# Designing a minibinder for a Pseudoalteromonas DUF4440 protein

A phenylalanine at the start of an exposed β-strand marks the binding site on this target, a DUF4440 domain-containing protein from Pseudoalteromonas. All structures and outcomes here are model predictions, plausible but untested by experiment.

Target sequence: MDKLKQALIALELKLIEPEVRSCKAMLGQLLADDFMEFPASGGAPYYKEGVYDRLTDEVPFTVVQQDYQLRVLADDIAQLIYKAKICVKGASNIKYSHRSSIYKHNGKHWQMQFHQGTPCESFI

Starting binder, the first lead: SKERLATTSNNPIYVLLFLLHELRDELIASGKASKEEIEAVESIIKFLMKKYGLDDYDYEYDI

The predicted pose of the binder on its target:
Amino acid sequence: MDKLKQALIALELKLIEPEVRSCKAMLGQLLADDFMEFPASGGAPYYKEGVYDRLTDEVPFTVVQQDYQLRVLADDIAQLIYKAKICVKGASNIKYSHRSSIYKHNGKHWQMQFHQGTPCESFI
Amino acid sequence: SKERLATTSNNPIYVLLFLLHELRDELIASGKASKEEIEAVESIIKFLMKKYGLDDYDYEYDI
């Protein structure tokens, strides 16, 4: 339980790293082939190719992730839940959201299957 | 101790601005900081944004 939680937190953080986000091969290892996300903006879902397209001209951001919770849903499926504080390129205010990531083990390693961000009120 | 900070850029200005915004928010939420103290932090933020040519964005981040 705790070992899996820390492993999935490490994967979540790895997806934020500049060298990973700029490398399609590394992203491809971390995202499932049928990966999907519901953007916090409320727009249309992104799929794996949509993530690559969006990251091409991405504006820098800083995030703090806190209050991680792991839910083991099956032997090969887990949900990582956390709160995020995000500041984009020096924006005038921090944005807050709840985050949910579904991870699935493909027989060799864990990959992110799904991600969703939902805007929320500020928290400490 | 369970918080994790990460950034998508190697330029340290983005982490610095994040921390300054957090400090500003903490000062406001405490209810104990003077207006002058809060304005000092805001002035540093404004100076850095101007110096590095940064604009406000209303942009949500995802994976």

That phenylalanine is target F61. The 63-residue binder pairs its own strand with target F61 to Q65, rests its first helix against the region from K85 to I94, and runs its tail toward E37 and H115. Substitutions always refer to the binder.

## H21M

Binder H21, in the first helix, hydrogen-bonds to the backbone of target A91 and S92 and touches I94. The model says H21M weakens the interface. No reliable pose emerges, perhaps because methionine cannot supply those bonds.

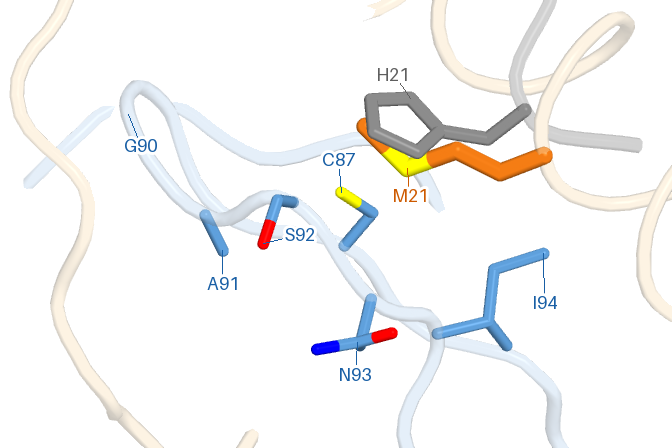
H21M beside target A91, S92 and I94, with the old side chain gray, the new one orange and target residues blue. Here and below, any dashes link polar atoms that lie close in one sampled model; the description keeps to bonds found in a majority of the models.

## E3A+L17F+D58E

Binder E3 lies against target V64 and Q66, L17 touches G90, and D58 forms a salt bridge with K95. With these substitutions included, the binder should track the current lead closely. A3 only grazes the target, F17 still meets G90 and E58 has no lasting partner, suggesting that the lost contacts matter little.

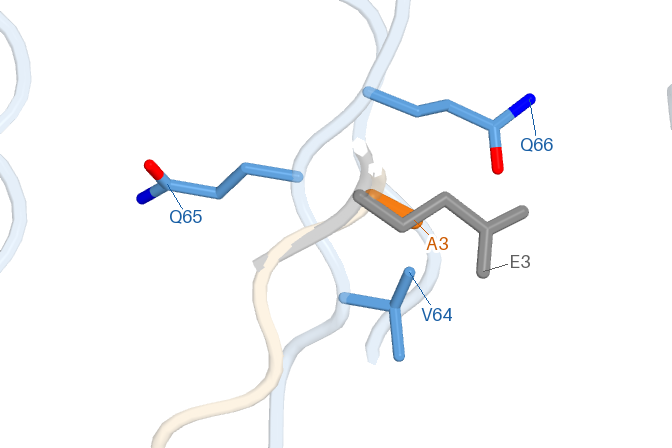
E3A beside target V64, Q65 and Q66.

## E22L

Binder E22 reaches from the first helix to form a salt bridge with target K85. Predicted binding strength for E22L seems about level with the current lead. Leucine rests on target I94, and this nonpolar contact may offset the lost charge pair. The substitution is not kept.

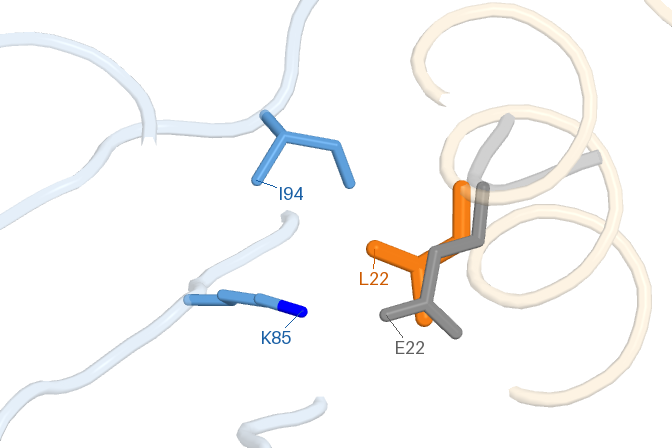
E22L with target K85 and I94.

## L5E+I63V

Binder L5 covers target T62 and V64, while the terminal I63 nestles among F35, M112 and H115. Relative to the current lead, L5E+I63V makes the predicted interaction far weaker. The model cannot place this design with confidence. Either a new charge or a shorter side chain could spoil nonpolar packing.

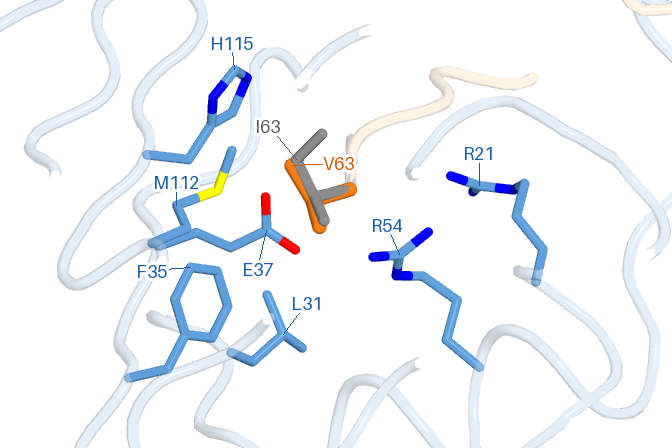
I63V among target F35, M112 and H115.

## F18I

Binder F18, in the first helix, spans target T62, V64, K85, I86, C87 and I94. The F18I variant brings a large predicted affinity loss. Its pose is uncertain, but isoleucine probably lacks the reach and flat face to cover this patch.

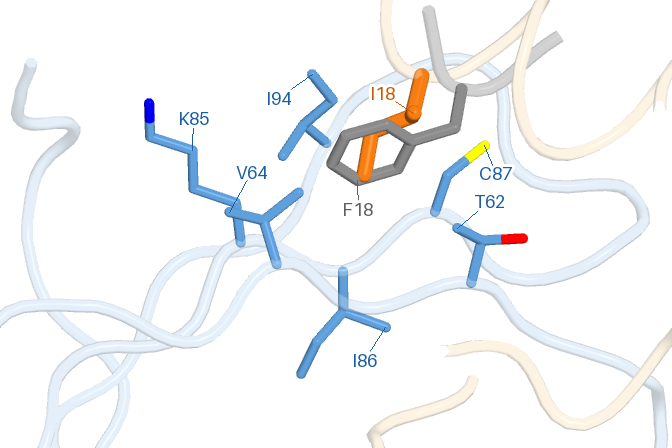
F18I facing target T62, V64, C87 and I94.

## K2Y+A6M

Binder K2 just brushes target Y68, while A6 touches I16 and pairs its backbone with V63. The K2Y+A6M form is predicted to grip less tightly. No dependable pose is available to explain this, though methionine may be too bulky beside target I16.

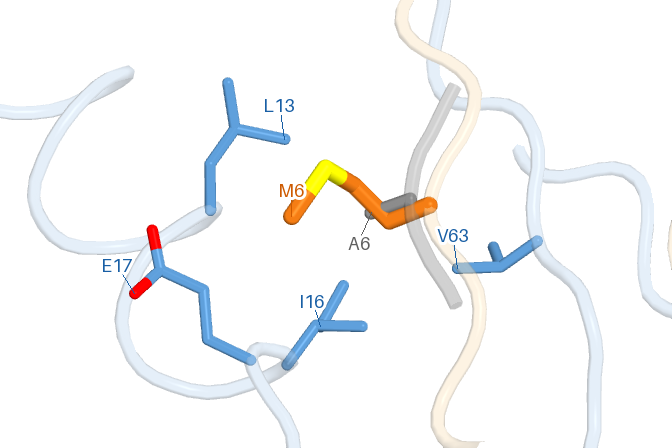
A6M near target L13, I16 and V63.

## K2Y+E3T+D62H

Binder K2 grazes target Y68, and E3 contacts V64 and Q66. In the tail, D62 forms a salt bridge with target R99 but sits close to the like-charged E37. The model says K2Y+E3T+D62H greatly strengthens the interface, and this becomes the current lead.

Binder Y2 hydrogen-bonds to target Q6, T3 stays on Q66, and H62 lies against P39 and Y46 while its backbone bonds to R21. Relief of the repulsion from target E37 is a plausible contributor, but no substitution can be credited alone.

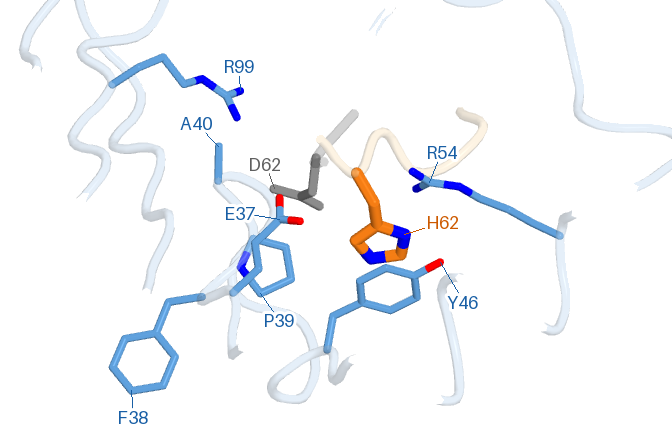
D62H among target E37, P39, Y46 and R99.

## T7P+D56N+Y61H

Binder T7 hydrogen-bonds to target T62 and the F61 backbone, D56 touches S92, and Y61 sits among F61, I86, V88 and R99. With all three substitutions, the binder is expected to fall far short of the current lead. No trustworthy pose results. Proline could disrupt the strand, and histidine offers less nonpolar surface than tyrosine.

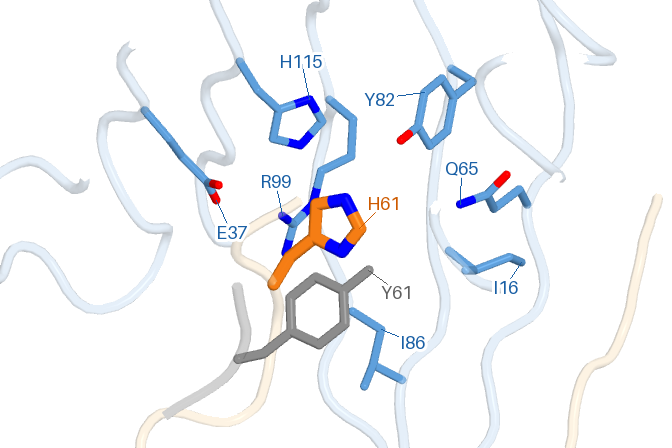
Y61H near target Y82, I86 and R99.

## T8F

Binder T8, just past the strand, touches target F61 and hydrogen-bonds to its backbone. Predicted binding strength for T8F seems lower than for the current lead. Phenylalanine reaches target I16, E17 and P18, but the bonds to F61 vanish and the binder's strand loses packing. The ring probably pushes it out of place.

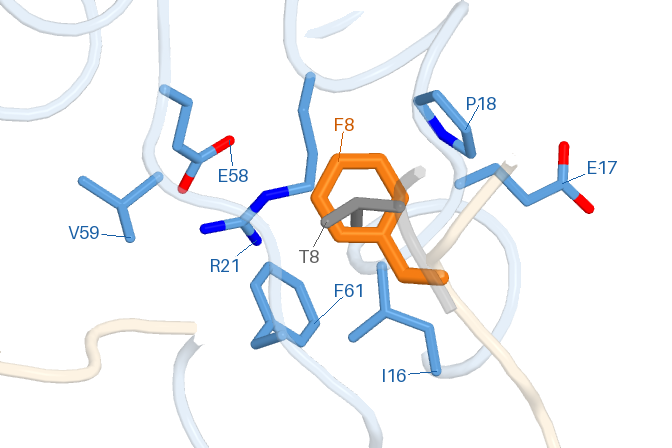
T8F among target I16, E17, P18 and F61.

## T8S

The same binder threonine, bonded to target F61, now loses only a methyl group. Relative to the current lead, T8S makes the predicted interaction stronger, and it is carried forward. Serine keeps the F61 contacts. Elsewhere, binder Y14 gains a backbone hydrogen bond to target T62, and D55 a salt bridge with K89. A smaller hydroxyl-bearing side chain may let the binder settle better.

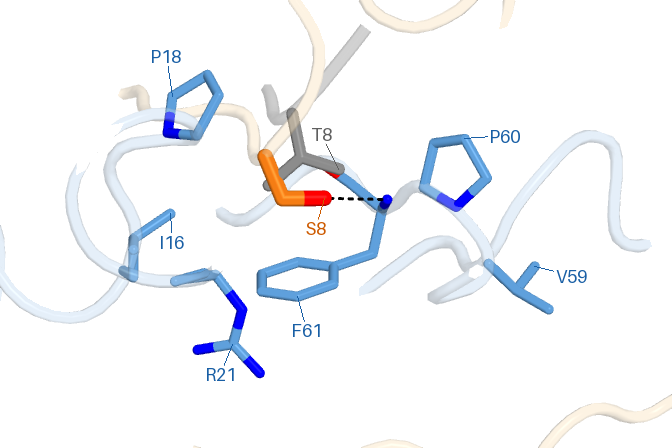
T8S beside target P60 and F61.

## T7S+Y59I+Y61I

Binder T7 engages target F61 and T62, Y59 covers V59, V88 and K89, and Y61 touches F61, I86, V88 and R99. This variant shows a predicted affinity loss. Binder S7 lets go of target T62, I59 of K89, and I61 of I86 and R99. Each smaller side chain covers less, which likely adds up.

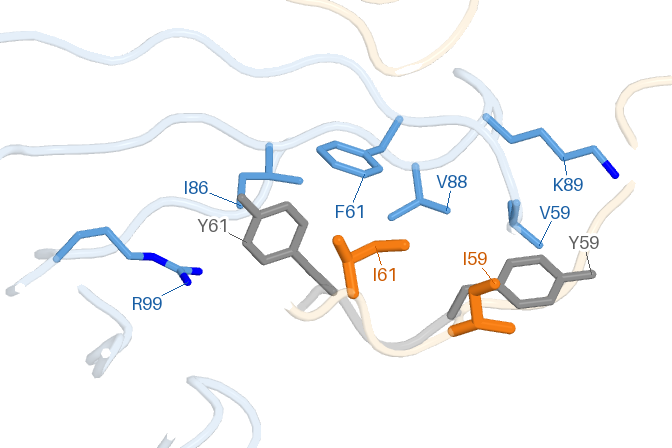
Y59I and Y61I near target F61, I86, V88 and K89.

## F18Y+H21M+E60A

Binder F18 covers the patch around target C87, H21 bonds to the A91 backbone, and E60 bonds to S41. This form grips less tightly in the model. Binder Y18 loses target I86 and C87, M21 packs against C87 and S92 to I94 without hydrogen bonding, and A60 hardly reaches S41. H21M is also unfavorable alone, so the other substitutions' effects are unclear.

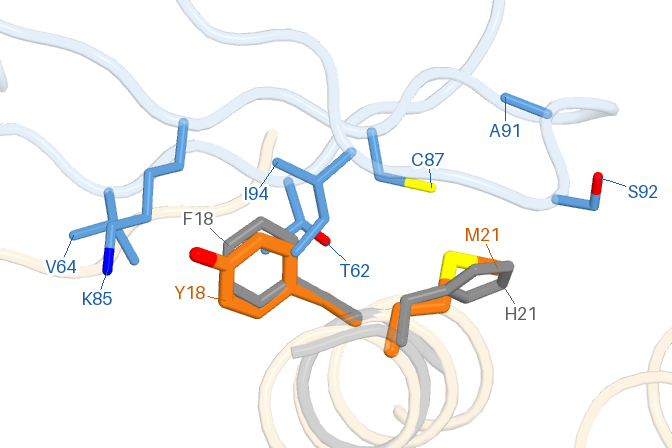
F18Y and H21M facing target V64, C87, A91 and I94.

## R4V+E22L

Binder R4 lies on target L13 and Y68 and pairs its backbone with Q65, while E22 bridges to K85. The model says R4V+E22L strengthens the interface, making this the current lead.

Binder V4 keeps the arginine's contacts, L22 meets target I94, and Y2 now rests on I9 and Y68. Valine suits both a strand and nonpolar neighbors. E22L's earlier neutral result points toward R4V, but it comes from a different background.

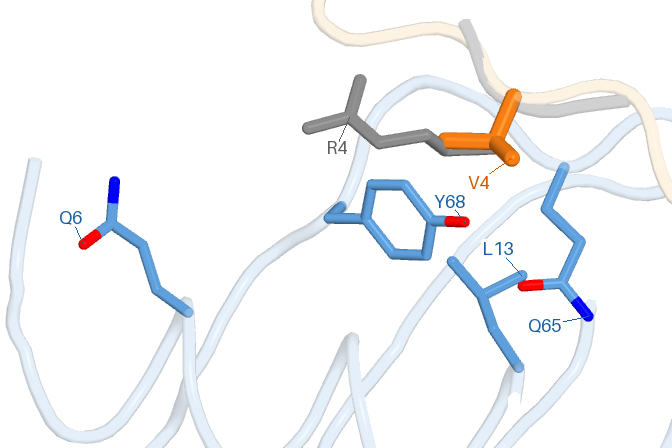
R4V beside target L13, Q65 and Y68.

## A6D

Binder A6 faces target I16 from the strand paired with V63. As long as A6D is included, the binder is expected to badly underperform the current lead. The contacts are unchanged and do not explain this. Burying a carboxylate against isoleucine is probably costly, and aspartate favors strands poorly.

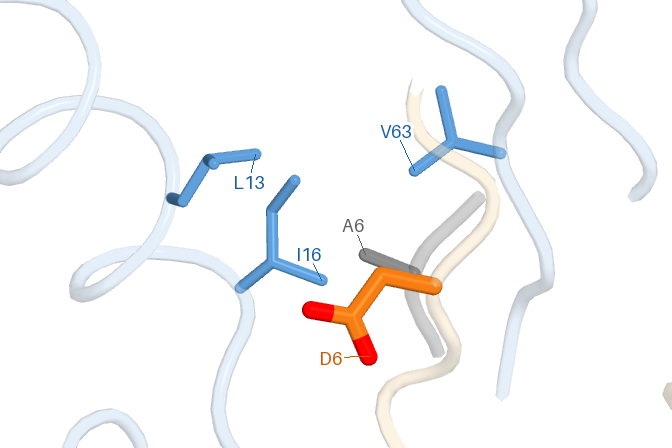
A6D near target L13, I16 and V63.

## S1N+L5F+T7L

Binder S1 skims target D67, L5 covers T62 and V64, and T7 bonds to F61 and T62. Predicted binding strength for this variant seems far below the current lead's. Binder N1 has no stable contact and F5 keeps the leucine's partners. L7 still touches target T62 but loses the hydrogen bonds, a likely cost.

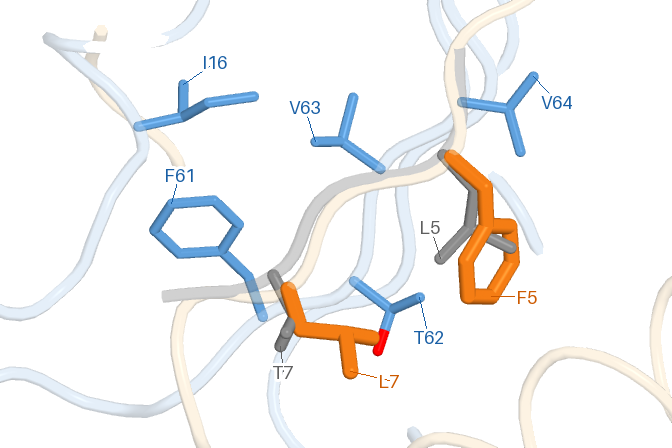
L5F and T7L along target F61 to V64.

## T7L+D55M

Binder T7 bonds to target F61 and T62, and D55, in a loop, pairs with K89. Relative to the current lead, T7L+D55M makes the computed interaction far weaker. Binder L7 again forms no hydrogen bonds, and M55 finds no steady partner. The repeated loss implicates T7L, although it is never tested alone.

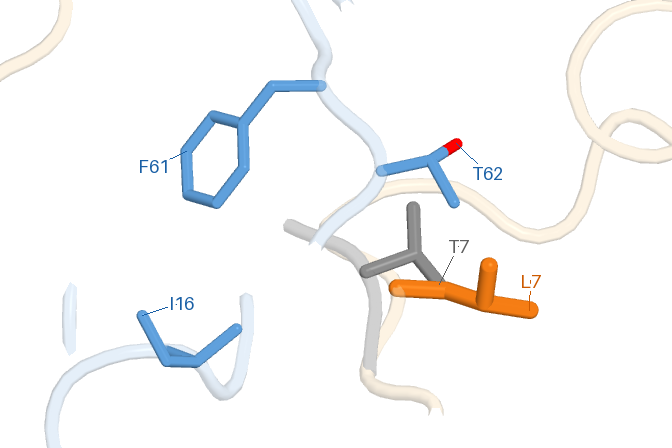
T7L beside target F61 and T62.

## H21K+H62D

Binder H21 bonds to the backbone of target A91 and S92, while H62 contacts E37, P39 and Y46. The variant gives a large predicted affinity loss. Binder K21 keeps the bond to target A91 but not S92, and D62 again puts negative charge beside E37. That fits the proposed repulsion, though H21K may share the cost.

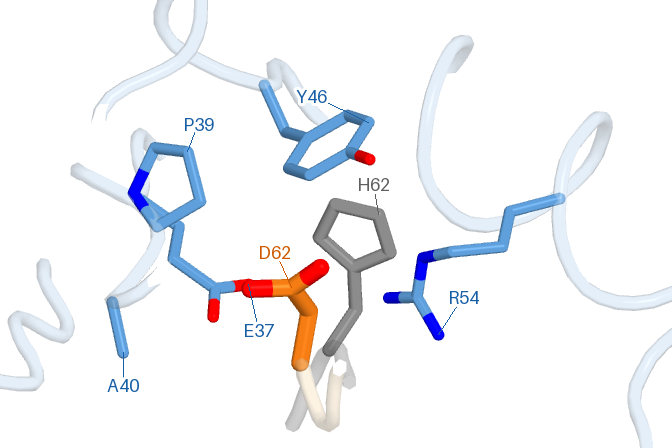
H62D among target E37, P39 and Y46.

## The final design

The best design carries K2Y+E3T+R4V+T8S+E22L+D62H. It has a confidently modelled interface and is predicted to bind far better than the start.

Final sequence: SYTVLATSSNNPIYVLLFLLHLLRDELIASGKASKEEIEAVESIIKFLMKKYGLDDYDYEYHI

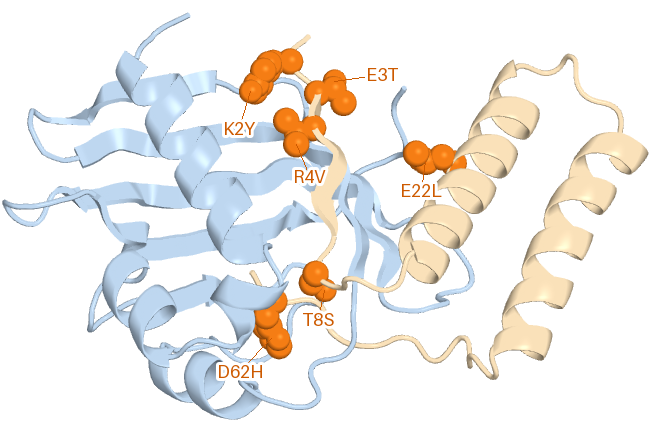
The final complex, with the target pale blue, the binder pale orange and side chains that differ from the start as orange spheres.

## What this target wants

The predictions favor a binder strand paired with target F61 to Q65. Along it, they favor valine at binder position 4 against target L13 and Y68, alanine at 6 against I16, threonine at 7 bonding to F61 and T62, and serine at 8 beside F61.

In the binder's helix, they favor F18 across the patch around target V64 and C87, and H21 bonding to the backbone of A91 and S92. Position 22 accepts leucine or glutamate. In the tail, with evidence only from combined substitutions, they favor tyrosines at 59 and 61 over target V88, histidine at 62, and isoleucine at 63 against F35 and M112.

They disfavor charge at binder position 6, a bulky ring at 8, isoleucine at 18 and methionine at 21. Less certainly, they warn against bulk at 6, losing the threonine at 7, and placing an acid beside target E37.